Mutating a helical minibinder against a Caenorhabditis japonica CID domain

A tyrosine on one of the target's helices marks this site, offering a ring for nonpolar contact and a hydroxyl for hydrogen bonding. The target was a CID domain-containing protein from Caenorhabditis japonica, possibly one domain of it, and the binder had 91 residues. All structures were computer models, and effects on binding were predicted from them, not measured.

Target sequence: MLLKSAISAGTDEKRVALFYVMNDVVQKAKMKHADMLIPAFQPAVLTAVGIGRKQDKVKLVMKRCIQIFKSRNVFSPASITAMENLLGAF

Starting binder: MSELKKIYELLAKSMLKGVPEIYENFLNDKDNSKEYYLDMVEDKIDIGYDLLETAEKSEESEEDKEEMRELIEEVIKKHKELFKKVKESNN

That tyrosine, Tyr20, lay against the binder's Leu11, Ile47, Asp50 and Leu51. The binder's first helix also covered the target's Lys14, Ala17, Leu18 and Val21 and reached Met31, while its second ran past Glu13, Val16, Arg64 and Arg72. All mutations were in the binder, and each candidate was built on and compared with the best design so far.

K57E, in the second helix, left predicted binding about the same and was not kept. The binder's Lys57 had only grazed the target's Glu13. Glutamate formed a salt bridge with the target's own Lys57 but also put negative charge near Glu13, and the two effects may have cancelled.

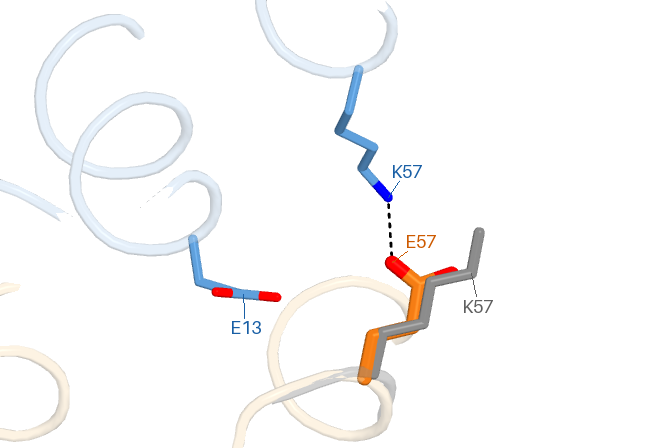
K57E beside the target's Glu13 and Lys57, with the old side chain gray, the new one orange and target residues blue. In every panel, a dashed line is a polar contact in that particular model; the description keeps to bonds found in a majority of the models.

E3R with S14A, both in the first helix, was predicted to diminish binding sharply. Glu3 had formed a salt bridge with the target's Lys14, whereas arginine found no lasting partner. Alanine kept a backbone hydrogen bond to the target's Lys28 but lacked the hydroxyl with which Ser14 had bonded to Asp24 and Lys28. Either loss could have been responsible.

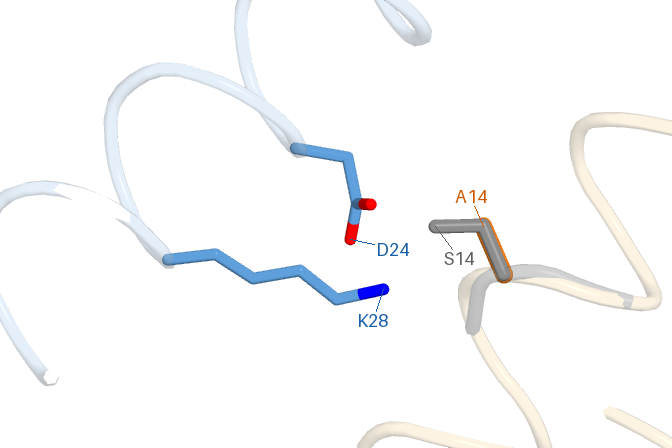
S14A with the target's Asp24 and Lys28.

N32Y with T54I gave a better predicted binder. In the loop between the first two helices, Asn32 had made no persistent contact; tyrosine lay against the target's Met31 and His33 and hydrogen-bonded to the backbone of Lys30. In the second helix, isoleucine kept threonine's contacts with the target's Glu13 and Val16 and reached Lys57 too. The binder's Glu21, Asp31 and Tyr37 also engaged Lys32, His33 and Met31, respectively, while Asp50 eased off the Tyr20 ring and Ser58 off Glu13. Added nonpolar contact probably helped, though neither mutation could be credited alone. Both were carried forward.

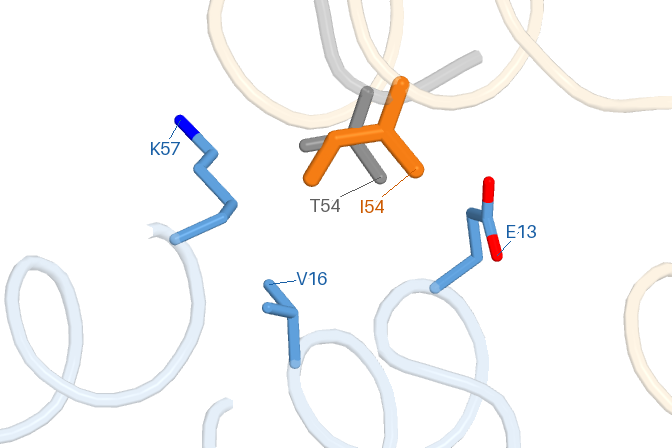
T54I among the target's Glu13, Val16 and Lys57.

The candidate carrying N25E and Y36D was predicted to bind far worse. Glutamate at 25, in the first helix, still touched the target's Met31 but could not donate Asn25's hydrogen bond to its backbone. Aspartate at 36, in the second, lost the tyrosine's contact with the target's Arg72, which the binder's Met40 took up. The binder's Asp31 and Tyr32 also lost contacts, suggesting that the neighboring loop had loosened.

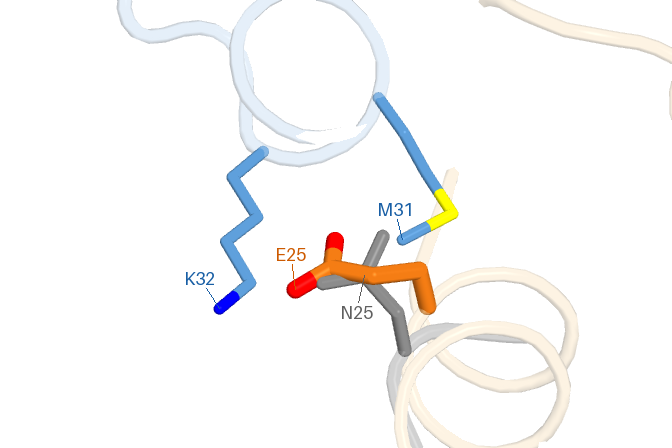
N25E next to the target's Met31 and Lys32.

I7L, in the first helix, was predicted to diminish binding. Leucine met the same target residues as isoleucine: Lys14, Ala17 and Leu18. The binder's Leu10 gained contact with Val21, while Tyr8 lost Ala17. These contacts did not clearly explain the drop, though isoleucine's branch near the backbone may fit the patch more closely.

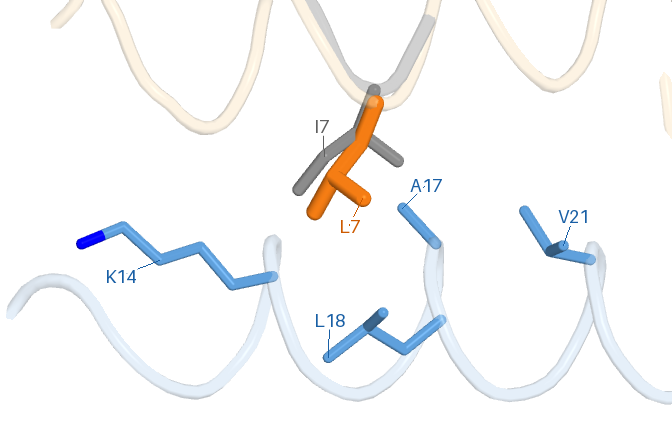
I7L against the target's Lys14, Ala17, Leu18 and Val21.

Together, D50Y and L51V made a much poorer predicted binder, one that could not be placed reliably on the target. In the second helix, Asp50 had hydrogen-bonded to the target's Tyr20 and paired with its Lys57, and Leu51 had rested against Tyr20. A bulky ring may have crowded that spot, or valine may have been too short to reach it.

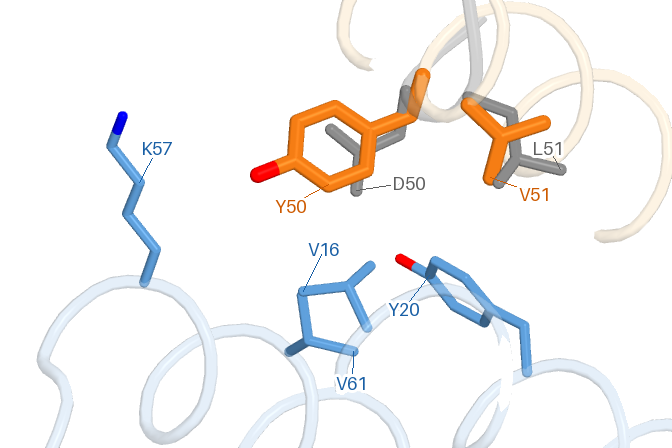
D50Y and L51V near the target's Val16, Tyr20, Lys57 and Val61.

With I7Y, the binder was predicted to bind far worse. Tyrosine kept isoleucine's contacts with the target's Lys14 and Leu18 but lost Ala17. A long, flat ring probably could not settle where the compact side chain had.

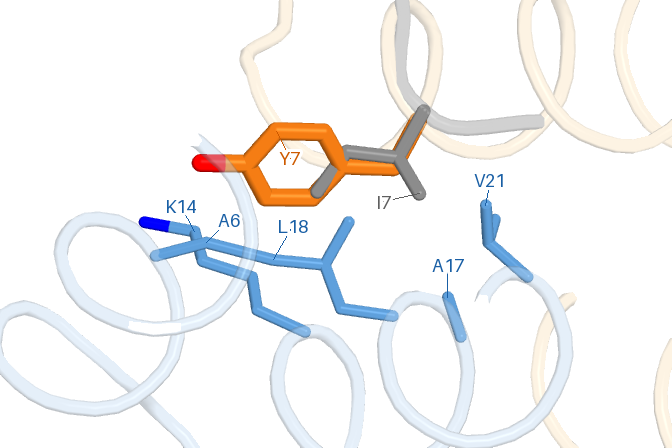
I7Y with the target's Ala6, Lys14, Ala17, Leu18 and Val21.

Pairing I7L with Y32K produced a poorer predicted binder. Leucine again preserved the target contacts at position 7, but lysine in the loop kept none of Tyr32's contacts with Lys30, Met31 and His33. The binder's Asp31 left His33, Tyr37 left Met31, and Met40 moved from Met31 to Arg72. Since I7L was unfavorable alone, the lysine's share was uncertain.

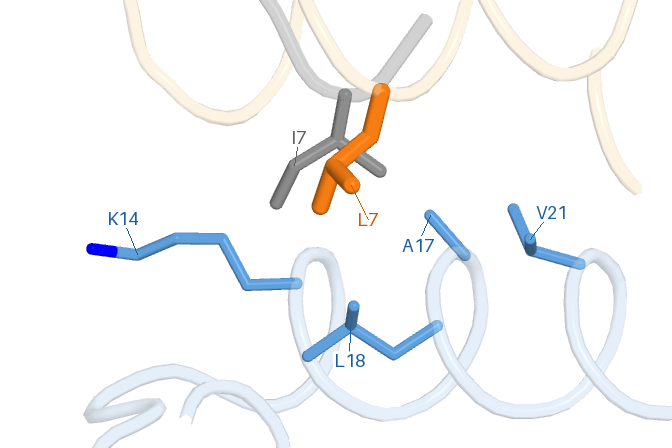
I7L beside the target's Lys14, Ala17, Leu18 and Val21.

D50N was predicted to boost binding. Asparagine kept the hydrogen bond to the target's Tyr20 and gave up the salt bridge with its Lys57. Elsewhere, the binder's Leu10 reached Val21 and Asp43 gained a salt bridge with Arg64. A neutral amide may be cheaper to shield from water beside the ring than a charged carboxylate. This candidate became the best design so far, carrying D50N along with N32Y and T54I.

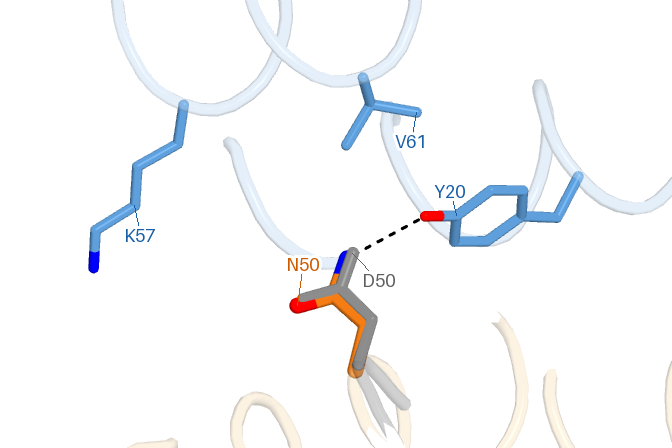
D50N with the target's Tyr20, Lys57 and Val61.

I7G with I47V was predicted to diminish binding severely, and the model gave no dependable arrangement of the complex. Ile7 had covered the target's Lys14, Ala17 and Leu18, and Ile47, in the second helix, had touched Tyr20. Both mutations removed nonpolar bulk, and glycine also tends to destabilize helices, but their effects could not be separated.

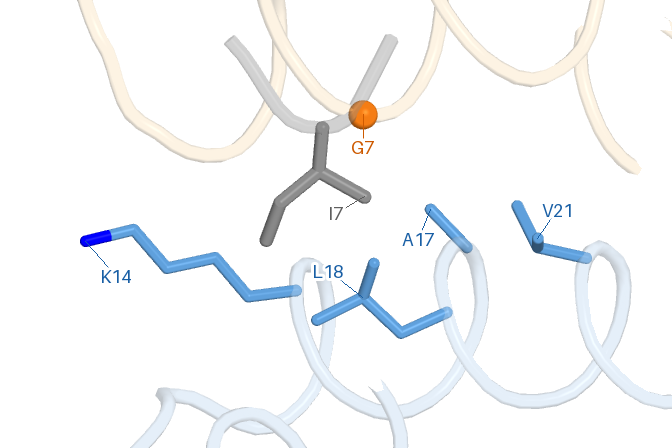
I7G facing the target's Lys14, Ala17, Leu18 and Val21.

I7L and Y32K, now on the design containing Asn50, were again predicted to bind worse. Leucine retained isoleucine's partners, while lysine lost the tyrosine's hold on the target's Lys30, Met31 and His33. The binder's Asp31, Tyr37 and Met40 also withdrew from that patch, and Tyr36 and Met40 met Arg72. The repeated pattern suggested that Tyr32 helped seat its neighbors.

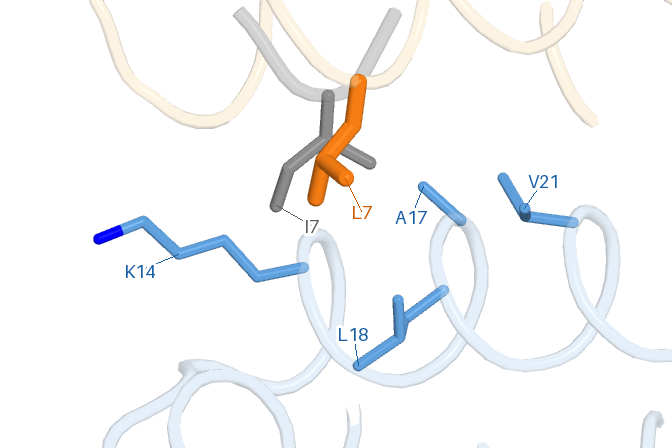
I7L and the target's Lys14, Ala17, Leu18 and Val21.

L51D yielded a far poorer predicted binder, with no trustworthy placement on the target. Leu51 had supplied a nonpolar surface for the target's Tyr20. Aspartate is shorter and charged, and probably could neither replace that surface nor tolerate burial beside the ring.

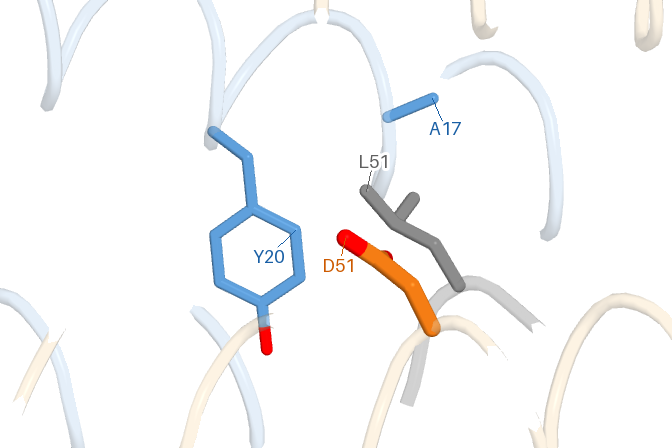
L51D near the target's Ala17 and Tyr20.

G18Q, in the first helix, was predicted to diminish binding. Glycine had scarcely brushed the target's Lys28, whereas glutamine leaned against it and hydrogen-bonded to Asp24. The binder's Leu11 and Tyr36 also gained contacts, with Asp24 and Arg72 respectively. However, Ser14 lost its hydrogen bonds to Lys28 and Leu10 left Val21, so the new side chain seemed to displace more useful interactions than it added.

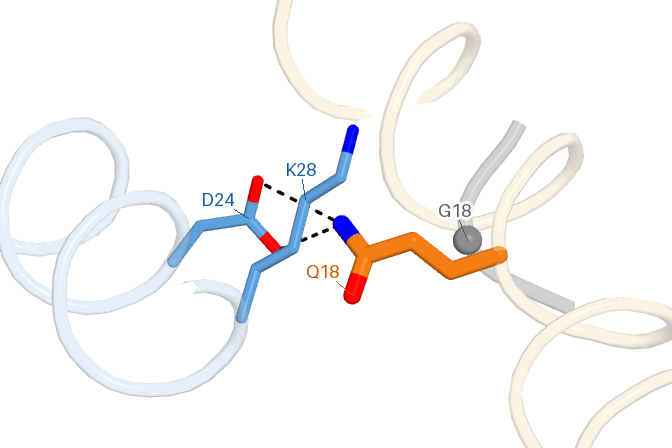
G18Q with the target's Asp24 and Lys28.

The candidate combining I7L and Y8F was predicted to bind worse. Leucine still met the target's Lys14, Ala17 and Leu18, but the adjacent phenylalanine only skimmed Ala17, where Tyr8 had made firm contact. The binder's Tyr36 picked up Arg72. I7L alone had also weakened the Ala17 contact at position 8, so the missing hydroxyl could not be blamed.

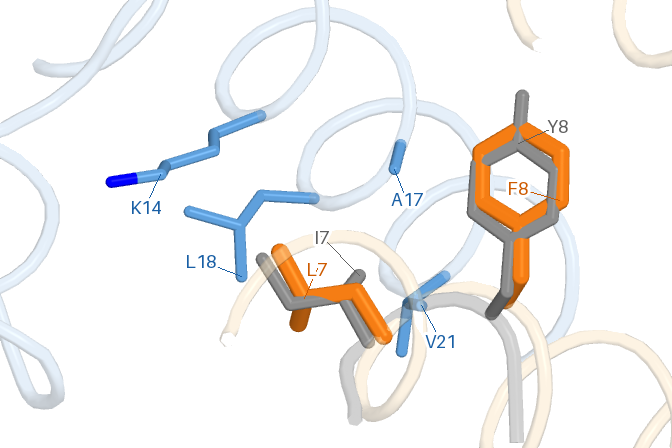
I7L amid the target's Lys14, Ala17, Leu18 and Val21.

For I7W with D43F, predicted binding was far worse, and the binder's position on the target became uncertain. Tryptophan was probably too large for Ile7's place over the target's Lys14, Ala17 and Leu18. In the second helix, phenylalanine could not reproduce Asp43's salt bridges with the target's Arg64 and Arg72. Either change might have sufficed.

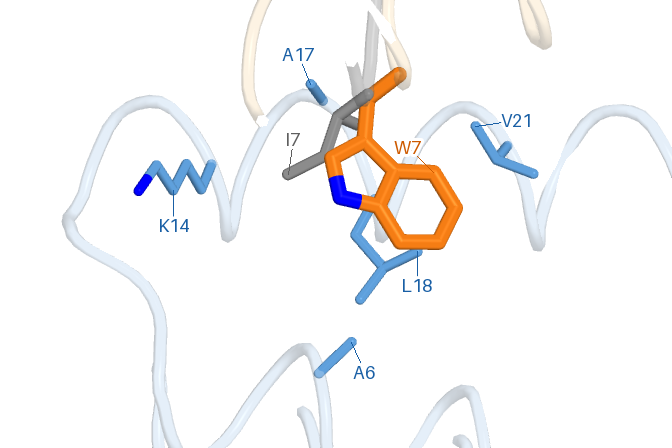
I7W with the target's Ala6, Lys14, Ala17, Leu18 and Val21.

S58D, in the loop after the second helix, made little difference to predicted binding and was not kept. Serine had been only marginally in touch with the target's Glu13, and aspartate made no sustained contact, so there was apparently little to lose.

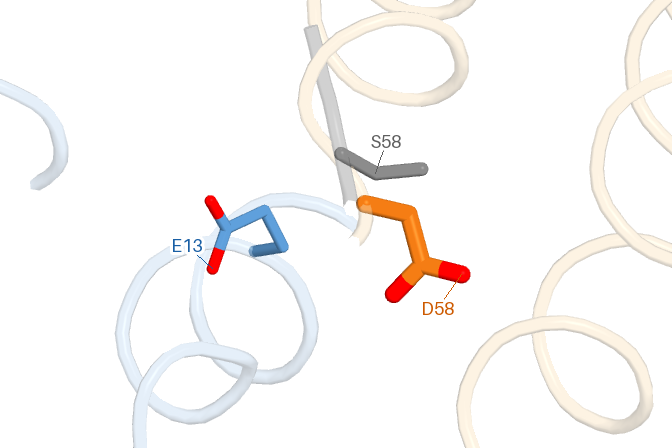
S58D near the target's Glu13.

The best design overall carried N32Y, T54I and D50N. It was a far better predicted binder than the starting design, with a confidently modelled interface.

Final binder: MSELKKIYELLAKSMLKGVPEIYENFLNDKDYSKEYYLDMVEDKIDIGYNLLEIAEKSEESEEDKEEMRELIEEVIKKHKELFKKVKESNN

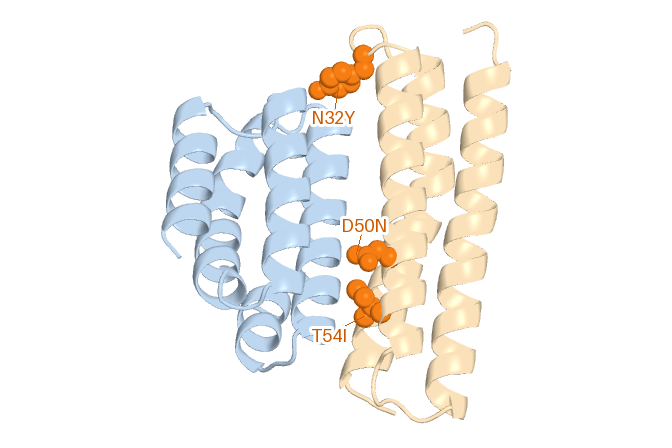
The whole final complex, with the target pale blue, the binder pale orange and the side chains that differ from the start as orange spheres.

The predictions favored a nonpolar center with closely fitted side chains. Binder position 7 did best with isoleucine over the target's Lys14, Ala17 and Leu18. Around the target's Tyr20, the preferred design placed aliphatic Leu11, Ile47 and Leu51, plus a neutral hydrogen-bonding amide at 50. Tyrosine at 32, by the target's Met31 and His33, and isoleucine at 54, by Val16, were favored as a pair.

Around that center, the models supported keeping acidic residues at binder positions 3 and 43, facing the target's Lys14 and its Arg64 and Arg72, along with the hydrogen bonds from Ser14 to Asp24 and Lys28 and from Asn25 to the Met31 backbone. These were tested only in paired mutations, so their individual worth remained uncertain. The predictions argued against leucine or an aromatic ring at 7, a negative charge at 51, and glutamine in place of Gly18, while acidic residues at the peripheral positions 57 and 58 offered no clear gain.